Q: What is the target, and where does the binder sit?

A: It is YigI, a bacterial medium/long-chain acyl-CoA thioesterase. The binder, a nanobody, is modelled against several strands and a short loop, where hydrophobic side chains lie among many charged ones.

Q: Here is the target sequence: MSLTDDFKWVMNAPFLKLLGLEAVGVESGKVVSRLTVREDHHQQNGYVHAGVVGTMADHTAGAASATVMAEGFMPLTIEFKVNLLRPAVGRALVCEAKVLKAGKAVTVAESEVFAEDDNGEHKLVAKATVTLAVVPRR

And the starting nanobody: QVQLQESGGGLVQAGGSLRLSCAASGYTLSTYDMGWYRQAPGKEREFVAAIYVDGDTSYADSVKGRFTISRDNAKNTVYLQMNSLKPEDTAVYYCAATNIFDLLKKYWGQGTQVTVSS

Backbone model:
């Protein structure tokens, strides 16, 4: 699977650089992203802020959607729902996203966010369904 | 699924070195986080080291500075260089693999014995 210009553009967002979110695995309709946890990712009780988790879930789903869109199109999120299942605690967060349905106008994707502990063990901390519009890239 | 085979274990005197290898068959390791664990008689299996797909590494405190994990994706192999070995490093060493696309499933090798004599 080669990376398209559209996929690279999606992953080159300034907000992802601010968070330190990177793609670590890419297949057609599937993307895995990883974020090393920093102190400024935390909310007031020492857990990773839900906004960070939500951003991972949404953006990784968008990246997965971009891998199955026609050249010259981009994903724009219409809505997403995130269920936060466990406190996000670990050395890193890892998000697995996959496309469930790639329509002409709308793509539906699913994201799972895991916390990775110091021993490299993973626990599911969030699951999201993401609905994305398929729009021409300017 | 992925099958892992450790090698390189053996008997070594305290202060010596060994290099463990873990070769994979069936699947390439390029999408796998890899790790080494060890289990001494009568103890639970414990984490030793990990190397992630992005090249980052983790080490147990007891081995930091003495052990180095590395990978060679072209050879589909992961290594554990063990220096300054101590009798307390005596254990069966297991290679473990986790596919980044299936993070809740871990695959294990059969293990290789390392014995450090004083």
């Amino acid at each position: 699977m080669s990376l398209t210009d559209d996929f690279k553009w999606v992953m080159n967002a300034p907000f992802l650089k601010l968070l330190g979110l990177e793609a670590v695995g890419v297949e057609s309709g599937k993307v895995v992203s990883r974020l090393t946890v920093r102190e400024d990712h935390h909310q007031q009780n020492g857990y990773v802020h839900a906004g960070v988790v939500g951003t991972m879930a949404d953006h990784t789903a968008g990246a997965a959607s971009a891998t199955v869109m026609a050249e010259g199109f981009m994903p724009l999120t219409i809505e997403f729902k995130v269920n936060l299942l466990r406190p996000a605690v670990g050395r890193a967060l890892v998000c697995e996203a996959k496309v469930l349905k790639a329509g002409k106008a709308v793509t539906v994707a699913e994201s799972e966010v895991f916390a990775e502990d110091d021993n490299g063990e993973h626990k599911l901390v969030a699951k999201a369904t993401v609905t994305l519009a398929v729009v021409p890239r300017r | 699924q992925v099958q892992l085979q450790e090698s390189g274990g053996g008997l070594v005197q305290a202060g010596g070195s060994l290099r463990l290898s873990c070769a994979a068959s069936g699947y390439t390791l390029s999408t796998y986080d890899m790790g080494w664990y060890r289990q001494a008689p009568g103890k639970e299996r414990e984490f030793v080291a990990a190397i992630y797909v992005d090249g980052d590494t983790s080490y147990a405190d007891s081995v930091k500075g003495r052990f180095t994990i590395s990978r060679d994706n072209a050879k589909n192999t992961v290594y554990l260089q063990m220096n300054s070995l101590k009798p307390e490093d005596t254990a069966v060493y297991y290679c473990a693999a986790t596919n980044i696309f299936d993070l809740l499933k871990k695959y294990w090798g059969q293990g290789t014995q390392v014995t450090v004599s004083s």

How are its mutants judged?

A: All structures and effects on binding are computed, not measured. Each mutant is built on the running best and compared with it. Numbering is sequential along each chain, not an antibody scheme.

Q: What does D56S/D102N do?

A: It scores far below the start. Originally, D56 in CDR2 forms a salt bridge with target R91, and D102 in CDR3 hydrogen-bonds through its backbone to target E96. The mutant cannot be placed reliably, and neither swap can be blamed alone.

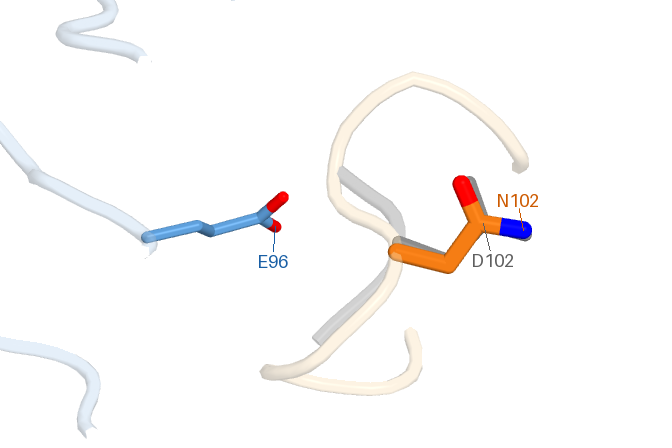
D102N is shown with target E96, with the old side chain gray, the new one orange and the target blue. Dashes in these pictures mark polar contacts in a single prediction; the description keeps to bonds found in a majority of the models.

Q: And D54N, in CDR2?

A: It is expected to enhance affinity greatly and becomes the running best. Position 54 trades a salt bridge with target R34 for a hydrogen bond to target E22 and contact with V24. Binder Y52 also gains hydrogen bonds to target R34 and R91. A neutral amide may suit a spot near acidic E22 better than a carboxylate does.

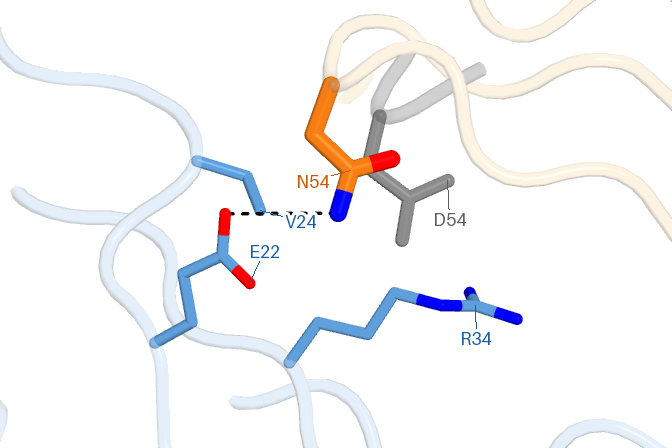
D54N is shown with target E22, V24 and R34.

Q: What about Y52F, in the same loop?

A: It comes out far behind in the prediction. Y52 hydrogen-bonds to target R34, R91 and E116, whereas phenylalanine merely rests against R34. Only the hydroxyl is removed, so it probably anchors the ring among these charges.

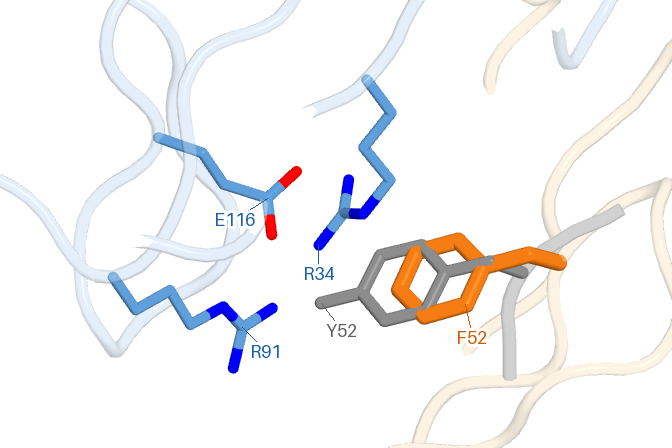
Y52F is shown with target R34, R91 and E116.

Q: How does F101Y/L104F, in CDR3, fare?

A: It is expected to be a much weaker binder. F101 lies across target G25, V26, E27, K30 and V32, while L104 meets target F114 and H122. Either site may resist a larger side chain, but the mutant has no dependable pose to show which.

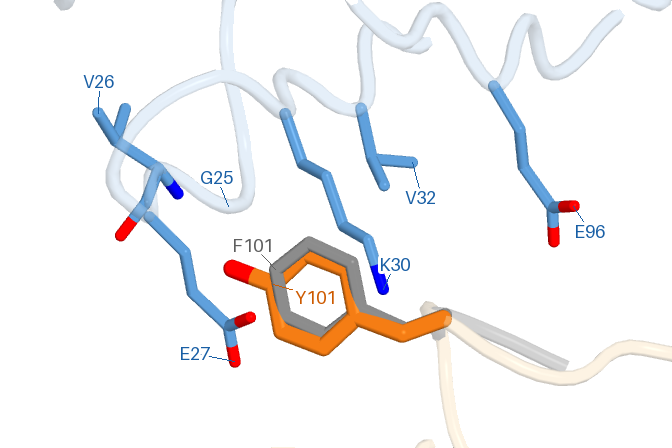
F101Y, overlaid on the earlier design's pose, is shown with target G25, V26, E27, K30, V32 and E96.

Q: And K106R, further along CDR3?

A: It is expected to reduce affinity. Lysine hydrogen-bonds to the backbone of target G120. Arginine adds a bond to the N119 backbone and leans on G120 and E121, but binder Y52 loses its packing against target E116, which may offset those gains.

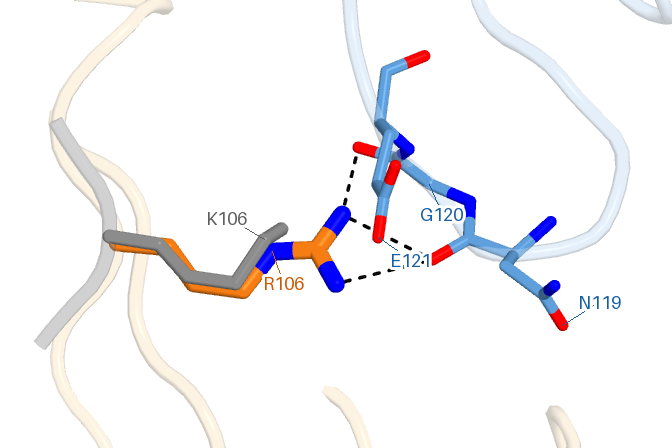
K106R is shown with target N119, G120 and E121.

Q: What happens with Y52E/K106S?

A: It scores far below the running best. The swaps replace the tyrosine bonded to target R34, R91 and E116 and the lysine bonded to target G120, and no trustworthy pose emerges. Given Y52F, losing the tyrosine could be enough, though serine's share is unknown.

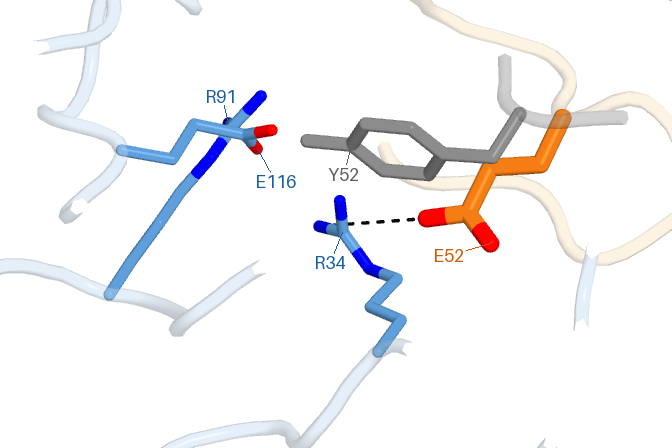
Y52E is shown with target R34, R91 and E116.

Q: What about S58R/T98I?

A: It comes out ahead in the prediction, so both swaps join D54N in the running best. In CDR2, S58 only grazes target R91. Arginine lies against R91 despite their like charges, forms a salt bridge with target E116 and hydrogen-bonds to the D118 backbone. In CDR3, I98 brushes target G120 and H122, where threonine has no lasting contact. Binder K106 gains a salt bridge with target E121, while Y52 loses its hydrogen bond to target R34. The swaps arrive together, so neither takes the credit alone.

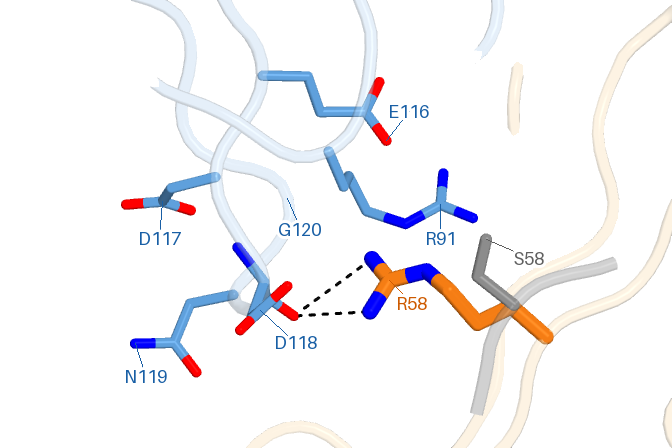
S58R is shown with target R91, E116, D117, D118, N119 and G120.

Q: And I98V/N99H, in CDR3?

A: It is expected to hurt. Valine loses the light touch on target G120 and H122, and position 99 makes no stable contact either way. Binder F101 picks up target V31, but I100 comes away from target V24 and V32, suggesting an unfavorable shift in the loop.

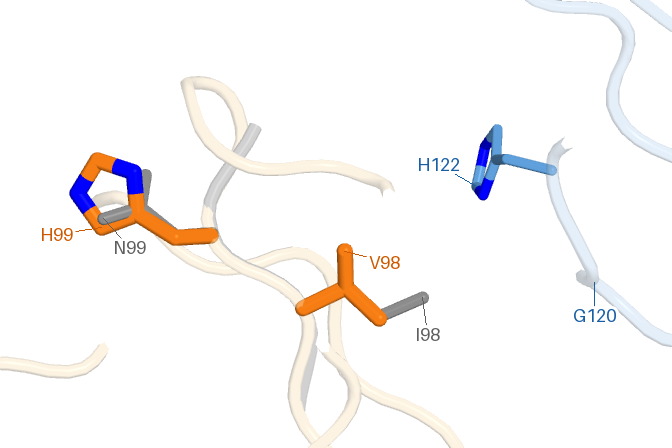
I98V/N99H is shown with target G120 and H122.

Q: What does K106R do on this running best?

A: It scores about level and is not kept. The salt bridge with target E121 gives way to hydrogen bonds with the N119 and G120 backbones, apparently an even trade. The same swap scores lower on the earlier design, so context seems to matter.

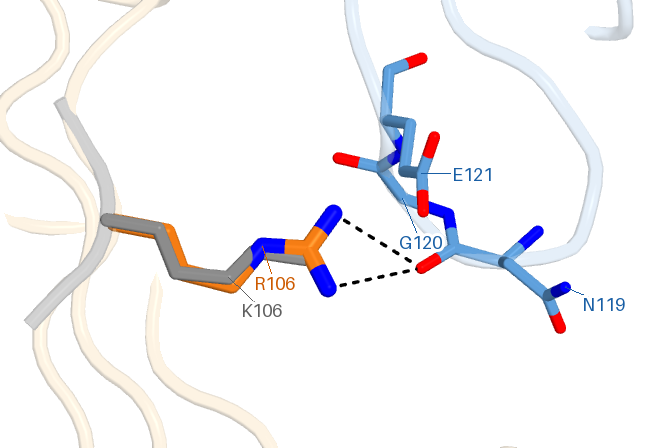
K106R appears beside target N119, G120 and E121.

Q: And M34L/K106R?

A: The prediction hardly moves, and the running best stays. Neither residue at CDR1 position 34 engages the target. R106 makes both backbone bonds and keeps the salt bridge with target E121, without evident benefit.

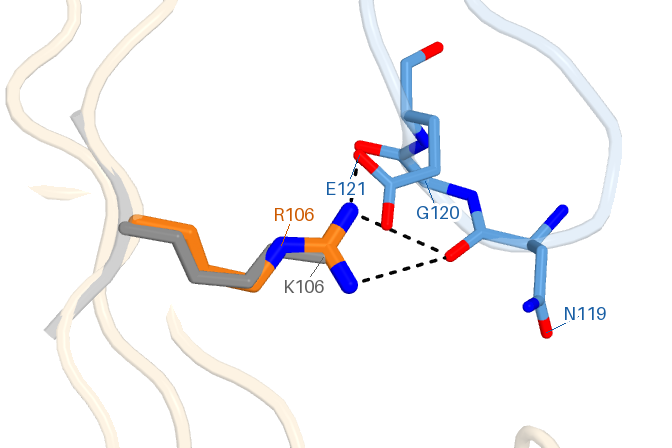
K106R is drawn with target N119, G120 and E121.

Q: What about Y32F, in CDR1?

A: It is expected to leave affinity about the same and is not kept. Neither ring holds a contact with the target, which probably explains why this hydroxyl, unlike that of Y52, is dispensable.

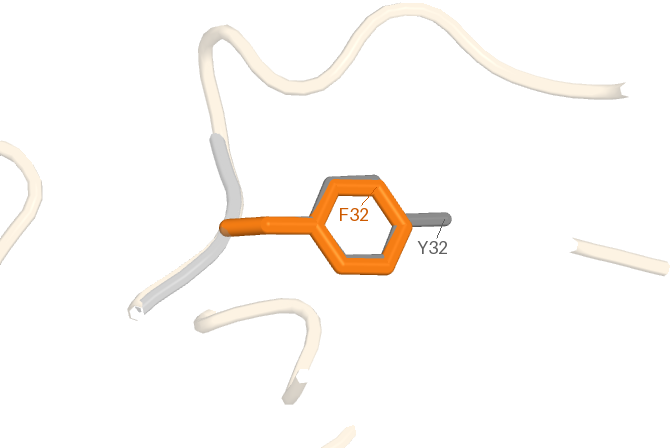
Y32F is shown with no target residue near enough to draw.

Q: How does K105R/K106R fare?

A: It roughly ties with the running best, which stays. CDR3 position 105 has no regular partner before or after. R106 again bonds to target N119, G120 and E121, seemingly worth no more than lysine's salt bridge.

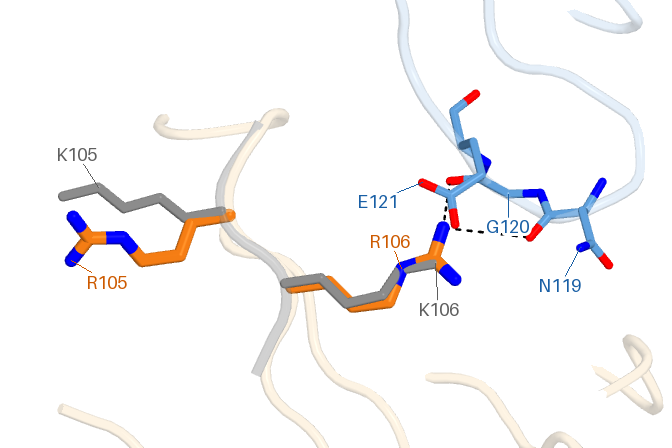
K105R/K106R is shown with target N119, G120 and E121.

Q: And I100T, in CDR3?

A: It is expected to reduce affinity sharply. Isoleucine sits against target V24 and V32, and the smaller, polar threonine probably covers these valines poorly. The mutant's placement is too uncertain to confirm that.

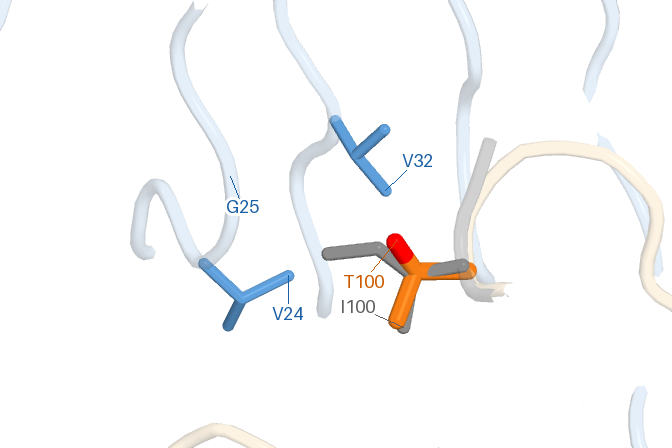
I100T, overlaid on the earlier design's pose, is shown with target V24, G25 and V32.

Q: What does Y32F/K106R do?

A: It scores about the same, as each swap does separately on this design, and is not kept. Position 32 still has no steady partner, while R106 keeps the bridge to target E121 and adds contacts with N119 and G120.

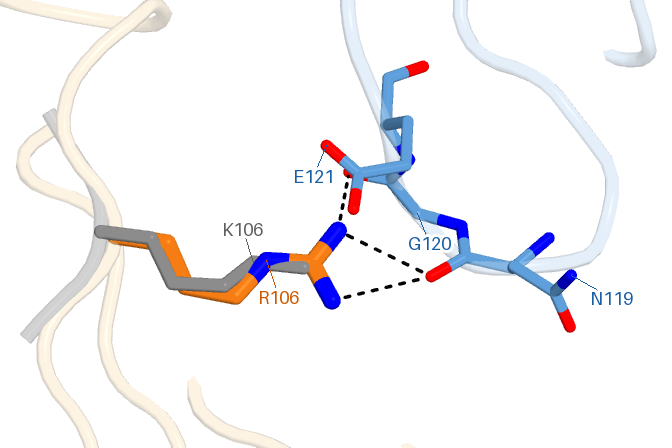
K106R is seen alongside target N119, G120 and E121.

Q: What about L104S/K106W?

A: It is expected to be a weaker binder. Serine gives up leucine's contact with target F114 and H122. Tryptophan rests on target G120 but cannot form the salt bridge with E121. Either loss could contribute.

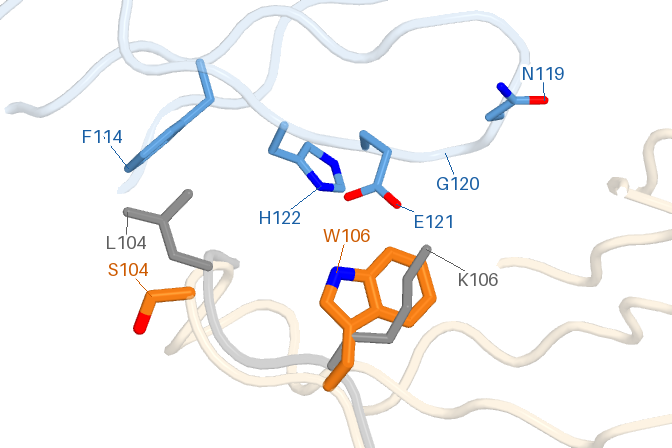
L104S/K106W is shown with target F114, N119, G120, E121 and H122.

Q: And D102R/L103S?

A: It comes out far behind in the prediction. Position 102 loses its backbone hydrogen bond to target E96. S103 keeps its own and adds a bond to target E112, but loses leucine's packing against V94, E96, F114 and H122. A polar bond may be poor compensation for that cover, though the two swaps are not separated.

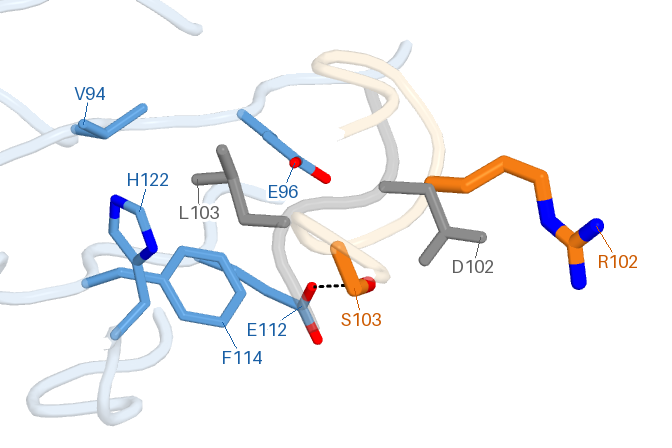
D102R/L103S is shown with target V94, E96, E112, F114 and H122.

Q: Which design is best overall?

A: D54N/S58R/T98I, which scores far above the start and has a confidently predicted interface.

Its sequence is: QVQLQESGGGLVQAGGSLRLSCAASGYTLSTYDMGWYRQAPGKEREFVAAIYVNGDTRYADSVKGRFTISRDNAKNTVYLQMNSLKPEDTAVYYCAAINIFDLLKKYWGQGTQVTVSS

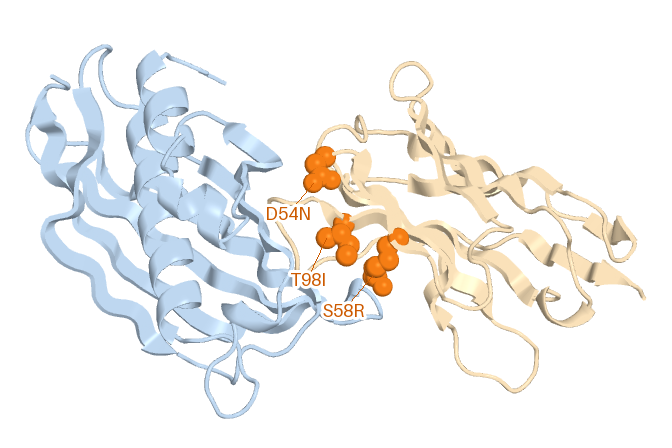
The final complex shows the target in pale blue and the binder in pale orange, with the D54N/S58R/T98I side chains as orange spheres.

Q: What does this target want from a binder?

A: The predictions favor hydrophobic CDR3 side chains on the strands: I100 and F101 around target V32, and L103 and L104 around target F114, with the backbone at binder 102 and 103 bonded to target E96. In CDR2 they favor tyrosine at 52 and neutral asparagine at 54, plus R58 reaching target E116, introduced together with I98 in CDR3. At 106, lysine suffices for target E121, and arginine offers no predicted gain.

They disfavor removing the Y52 hydroxyl or putting threonine at 100. Paired swaps also suggest caution about enlarging 101 and 104, placing serine at 103 or 104, or altering 56, 98, 99 or 102. Conservative swaps at 32, 34 and 105, outside the interface, are expected to change little.